The target is a Hedgehog/Intein (Hint) domain-containing protein from Gammaproteobacteria.

Target sequence: MNNTQVLRKGTILIPTGPCDHLHVICNNPVFYPYLVKECVLAVNISTVNALIDYDNTCILKIGEHPFIKHDSYILYRKADIFGVNSISRNIDDGSFSTHQPFDDNTFEKILAGFAISKEVRPKIKSFYNKFCI

Starting minibinder sequence: MKGMSEAARKRVLEKSKQGLALIKEISKKKKAGGPELEALIAKWKAIWREVLKEYAPDMSAEEIEQDLDEFIEDLLNDED

Predicted structure:
Amino acid sequence: MNNTQVLRKGTILIPTGPCDHLHVICNNPVFYPYLVKECVLAVNISTVNALIDYDNTCILKIGEHPFIKHDSYILYRKADIFGVNSISRNIDDGSFSTHQPFDDNTFEKILAGFAISKEVRPKIKSFYNKFCI
Amino acid sequence: MKGMSEAARKRVLEKSKQGLALIKEISKKKKAGGPELEALIAKWKAIWREVLKEYAPDMSAEEIEQDLDEFIEDLLNDED
Repeated sequence: MNNTQVLRKGTILIPTGPCDHLHVICNNPVFYPYLVKECVLAVNISTVNALIDYDNTCILKIGEHPFIKHDSYILYRKADIFGVNSISRNIDDGSFSTHQPFDDNTFEKILAGFAISKEVRPKIKSFYNKFCI
Repeated sequence: MKGMSEAARKRVLEKSKQGLALIKEISKKKKAGGPELEALIAKWKAIWREVLKEYAPDMSAEEIEQDLDEFIEDLLNDED
């Protein structure tokens, strides 16, 4: 029951430093033998900063999600594979919050970027190809 | 573990646990490198070949080897 929010297109807010960062979940949970647990791929969304080189593979605009208040990019380099039970425990204890799922059009744009971005680590691209498309 | 028999699921789970224990040993030894690390990696790969034959029977031998190499490379480059 507590795992019903950890689903494809779902989102969570994870505190990092002074603020929360929105993460999108890229697949419905699957058993991942390398970690011996149910896992999902998740990737965070960061605000565009004109003073840095950022990955512009997928840019999100105001209106594409209620949490997005500025032009935002997907930090594909930091995408990682997470245990569902770990995410669920952090939601249950209040460390993470759930937020509105992405709509289909925005989610498909984010997901397609895993195939385009040069910053996706090979292990992550392998997971993406097997379980996210 | 879609479409797997109960016996196959148990075998995959048991061997995955053995593989996880080897990952912990590889993580401890990765800084030192050398023949001991190489032997641990080979042993881990042998276990995971068996796991992937059951878990992902549609993967070719070449695809399996690539998947194993990608996982290990990521582990060896992990700063944590």

All structures and binding effects described here are computed and would need confirming by experiment.

The first variant combines the binder swaps M1I and Y55W and scores below the starting design, which remains the parent sequence. In the parent, loop residue M1 rests against target F31, while Y55 in helix 2 touches target F31 and P33 and hydrogen-bonds to the F31 backbone. The model cannot place the variant reliably, so its contacts are unknown and neither swap can be singled out.

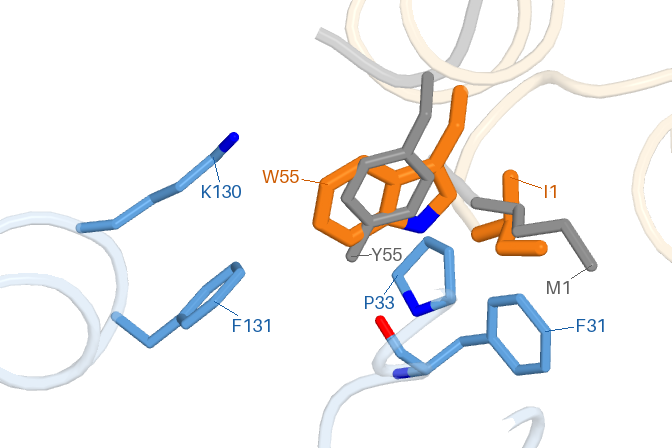
M1I and Y55W near target F31, P33, K130 and F131, with old side chains in gray, new ones in orange and target residues in blue. Only one of the repeated predictions is pictured each time, with dashes for its possible hydrogen bonds; the text counts only contacts that most of the models share.

Pairing L68K with D74E, both in helix 3, is predicted to impair binding. Binder L68 lies against target Y34, and D74 forms salt bridges with target R121 and K123. No dependable complex emerges for the variant. A lysine may be poorly suited to the leucine's nonpolar contact, but the loss could come from either swap.

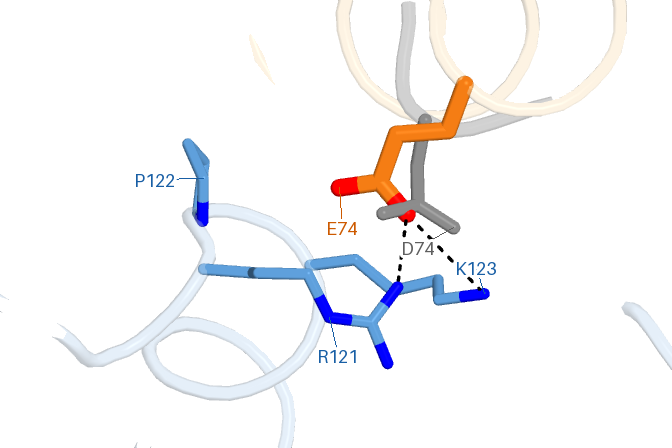
D74E beside target R121, P122 and K123.

Y55W alone scores below the parent sequence, showing that this swap is unfavorable even without M1I. The new binding geometry is uncertain. Tryptophan is still aromatic, but it is bulkier and lacks the tyrosine hydroxyl, so it probably cannot reproduce the hydrogen bond to the backbone of target F31.

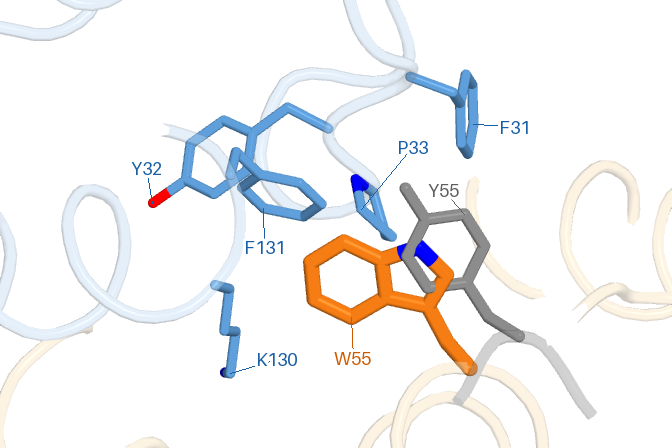
Y55W among target F31, Y32, P33, K130 and F131.

With Y55R, the design is less likely to bind, by the model, and its position on the target is unresolved. Arginine can donate hydrogen bonds, but its flexible, charged side chain is presumably a poor substitute for a ring lying against target F31 and P33.

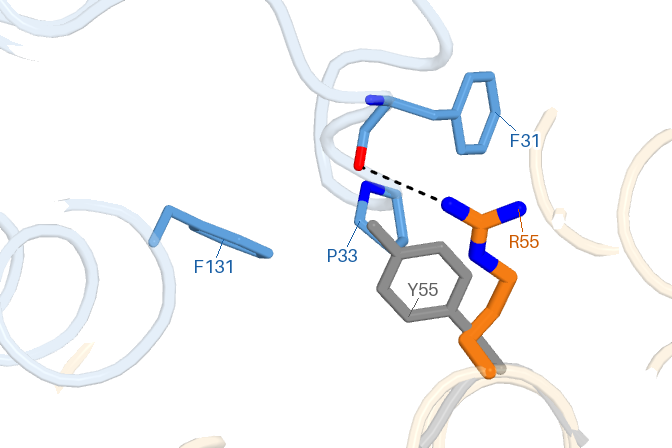
Y55R next to target F31, P33 and F131.

The variant carrying Y55I and L68A scores below the parent sequence. Isoleucine has no side-chain group to hydrogen-bond with the target F31 backbone, and alanine offers target Y34 much less surface than leucine does. Either could matter, although the variant yields no trustworthy structure to check this against.

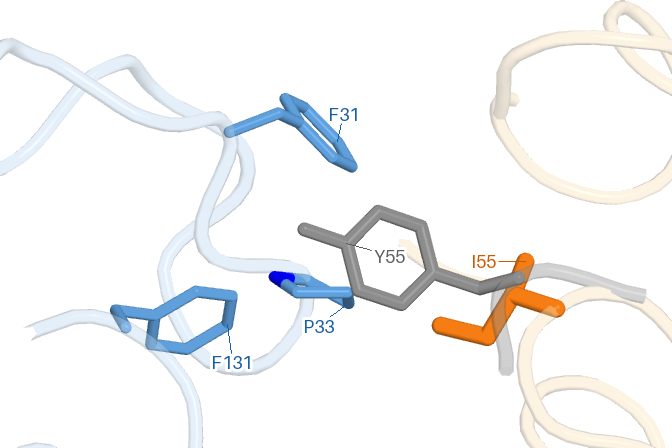
Y55I with target F31, P33 and F131.

On its own, D74E is predicted to impair binding. Glutamate keeps the negative charge that pairs with target R121 and K123 but extends it by one methylene group. The new contacts cannot be assigned, yet the result suggests that side-chain length matters here as well as charge.

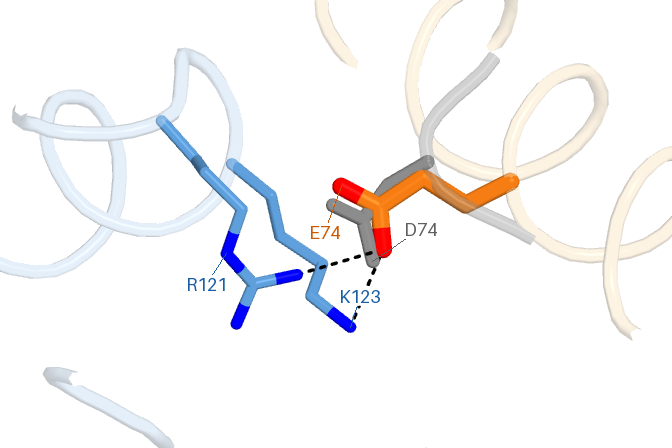
D74E near target R121 and K123.

Swapping in tyrosine in helix 3, D67Y, makes binding less likely in the model. Binder D67 sits against target Y34, hydrogen-bonds to target Y34 and S126, and forms a salt bridge with target K130. A large neutral ring cannot keep that salt bridge and may crowd the site, though the variant's placement is too uncertain to show this.

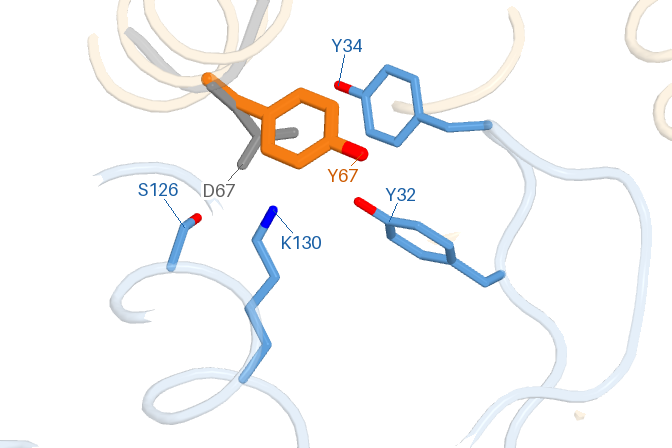
D67Y overlaid on the parent's pose, with target Y32, Y34, S126 and K130.

L20K, in helix 1, scores below the parent sequence. The leucine makes a hydrophobic contact with target V36, whereas the lysine variant has no well-defined binding mode. A plausible reason is that valine offers nothing to compensate a charge brought up against it.

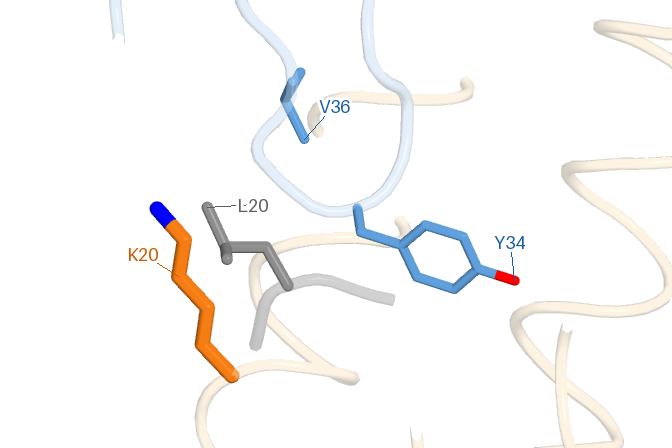
L20K beside target Y34 and V36.

In helix 2, V51Y is predicted to impair binding. The compact valine meets target P33, one helical turn from binder Y55. Tyrosine may be too large for this space, but the model gives no firm arrangement in which to see it.

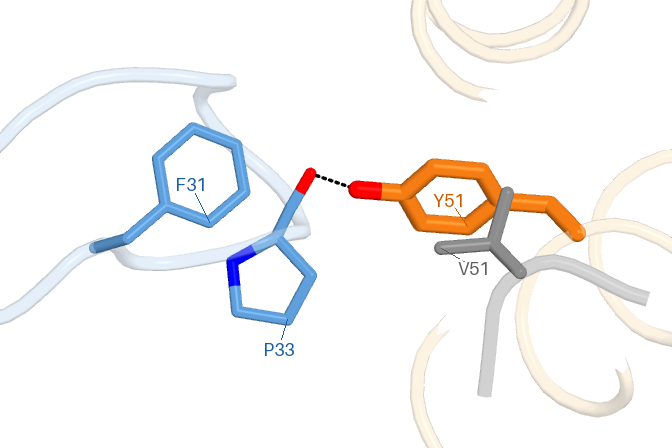
V51Y near target F31 and P33.

E70W, in helix 3, is predicted to improve binding, and this variant becomes the parent sequence. The glutamate touches target P122, while the tryptophan covers both P122 and S126 on the same target helix. The gain may reflect this broader contact, the removal of a charge that has no salt-bridge partner on the target, or both.

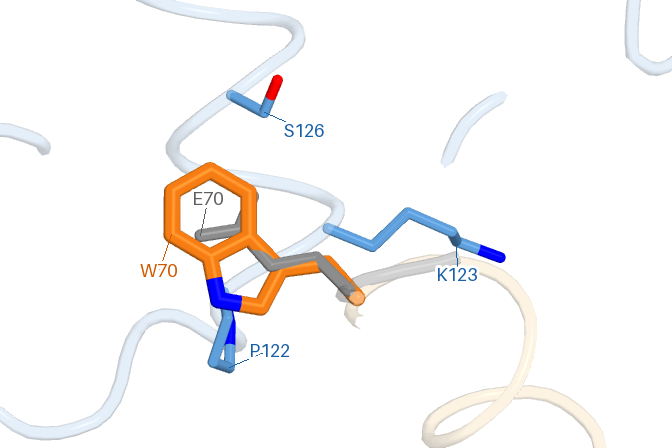
E70W alongside target P122, K123 and S126.

Together, K17E and D74A score far below the new parent sequence. Binder K17 in helix 1 only grazes target V36, whereas D74 pairs with target R121 and K123. The variant cannot be positioned with confidence. Losing those salt bridges is the likelier cause, given the result for D74E, but K17E may contribute.

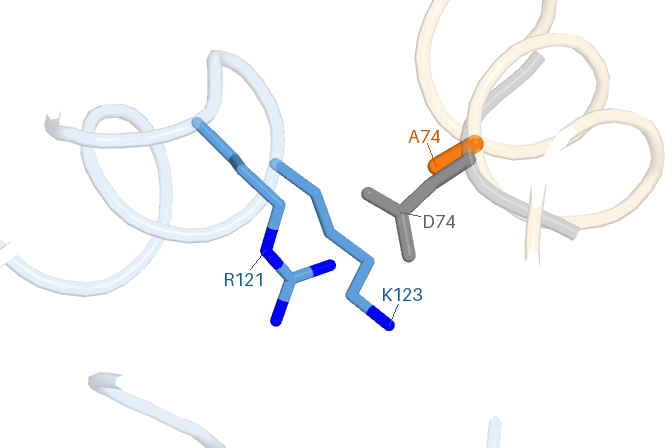
D74A superimposed on the parent's pose, with target R121 and K123.

The combination of I23Q and W70N scores far above the parent sequence, and both swaps are carried forward. In helix 1, I23 has no consistent contact with the target, but Q23 hydrogen-bonds to the backbone of target Y34. Binder N70 keeps the contact with target P122 and hydrogen-bonds to target S126, while binder D67 loses its own bond to that serine. Two well-placed amides could explain the gain, although their separate contributions are unknown.

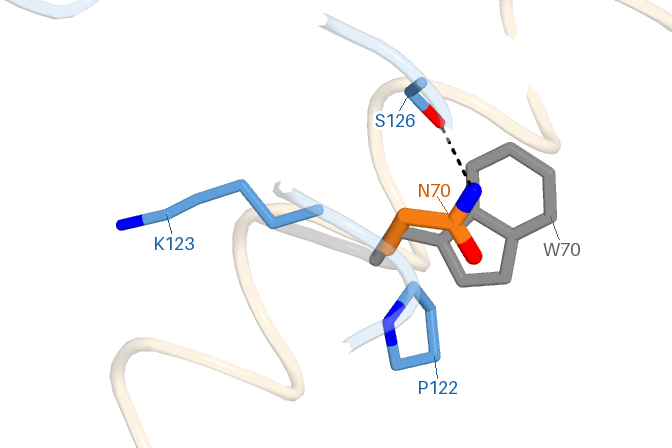
W70N next to target P122, K123 and S126.

W48M, in helix 2, makes the design far more likely to bind, by the model, and joins the parent sequence. Methionine touches target P33 and Y34 just as tryptophan does, but binder S16 and V51 now also meet P33, a contact that V51 also makes in the starting design. The slimmer, more flexible side chain probably lets helices 1 and 2 settle closer around this target loop.

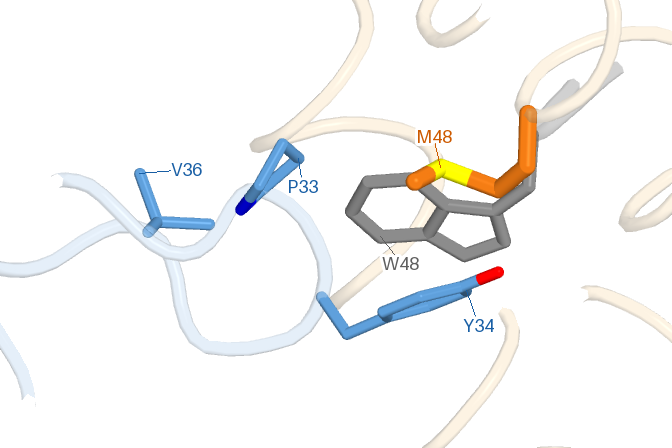
W48M with target P33, Y34 and V36.

K17L scores about level with the parent sequence and is not kept. Leucine turns the lysine's glancing contact with target V36 into a fuller one, but the added contact brings no clear predicted benefit.

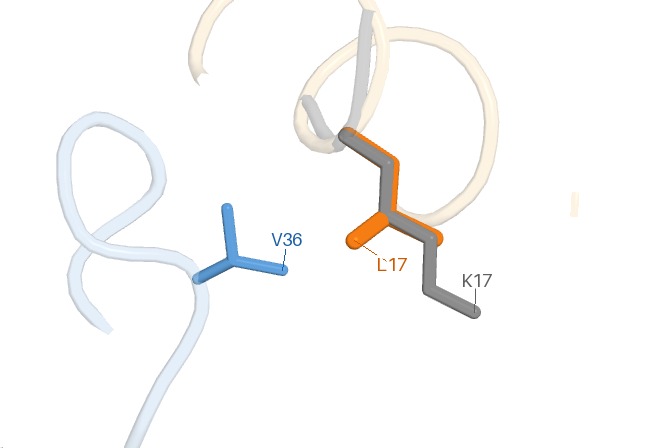
K17L beside target V36.

The D74W variant is predicted to impair binding. Tryptophan still lies along target K123 but loses the salt bridges to both R121 and K123. Nonpolar bulk apparently cannot replace charge pairing at this basic patch.

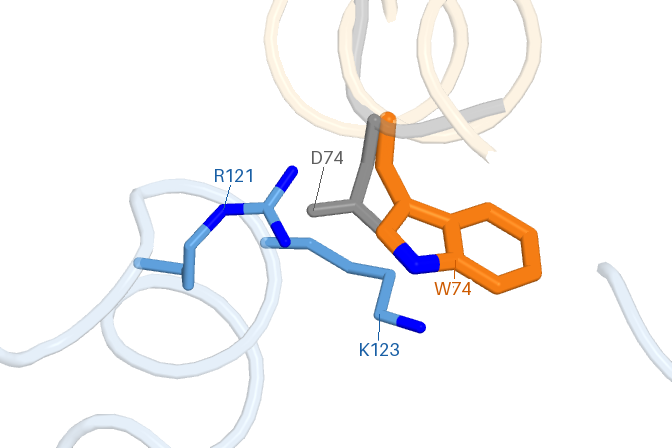
D74W near target R121 and K123.

Predicted binding is essentially unchanged by K17V, so the parent sequence retains its lysine. Both side chains only brush target V36. Along with K17L, this suggests that binder position 17 is peripheral to the interface.

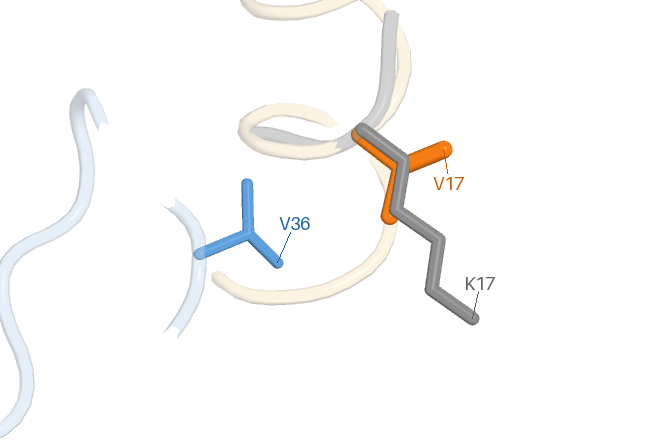
K17V next to target V36.

With L20I and D67S, the design scores far below the parent sequence. Binder I20 keeps the contact with target V36 and adds one with target L35. S67, however, hardly reaches target Y34, and it lacks both the aspartate's hydrogen bond to that residue and its salt bridge with target K130. These losses point to D67S, in keeping with D67Y, although neither swap in this pair is tested alone.

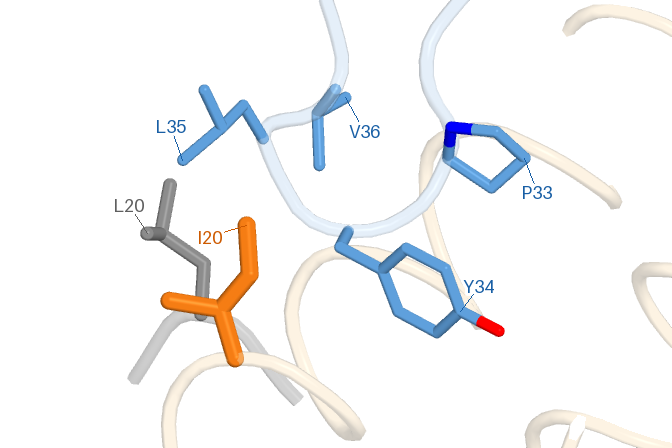
L20I among target P33, Y34, L35 and V36.

I26V, in helix 1, makes no appreciable difference to predicted binding and is not adopted. Neither residue is in regular contact with the target, which probably explains why removing a methyl group matters so little.

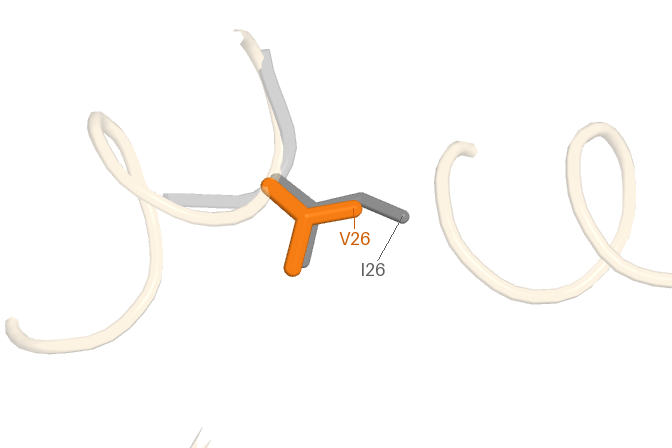
I26V, with no target residue near enough to be drawn.

The best design overall carries I23Q, W48M and E70N relative to the starting sequence. It scores far above the start, and its interface is modelled with confidence.

Final sequence: MKGMSEAARKRVLEKSKQGLALQKEISKKKKAGGPELEALIAKWKAIMREVLKEYAPDMSAEEIEQDLDNFIEDLLNDED

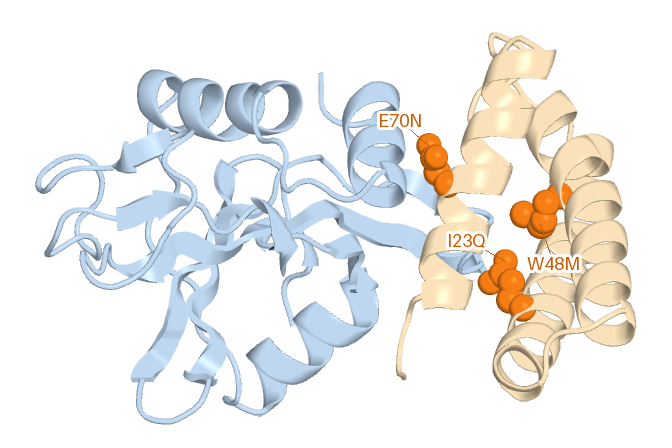
The whole final complex, with the target in pale blue, the binder in pale orange and side chains that differ from the start as orange spheres.

The predictions favor a binder that fits closely around the target stretch from F31 to V36 with mostly nonpolar side chains. Binder M1 and L13 meet target F31, S16 and L20 meet target V36, and W44, L68 and F71 gather around target Y34. Beside target P33, fit appears to count for more than bulk, with methionine preferred to tryptophan at binder position 48 and valine to tyrosine at 51. Tyrosine is favored at 55, where it hydrogen-bonds to the target backbone and also touches target F131 in the final complex. Glutamine at 23 supplies another backbone hydrogen bond, though its benefit is seen only together with N70.

Along the target surface from R121 to K130, the model favors short polar side chains on helix 3: aspartate at 67 for target Y34 and K130, aspartate at 74 for target R121 and K123, and a neutral residue such as asparagine at 70 that reaches target P122 and S126. Binder positions 17 and 26 tolerate the nonpolar swaps tried without a clear gain. The changes to avoid, by these predictions, are replacing Y55, removing either aspartate, lengthening D74 even with its charge intact, placing lysine at 20, and crowding target P33 with large rings at 48 or 51.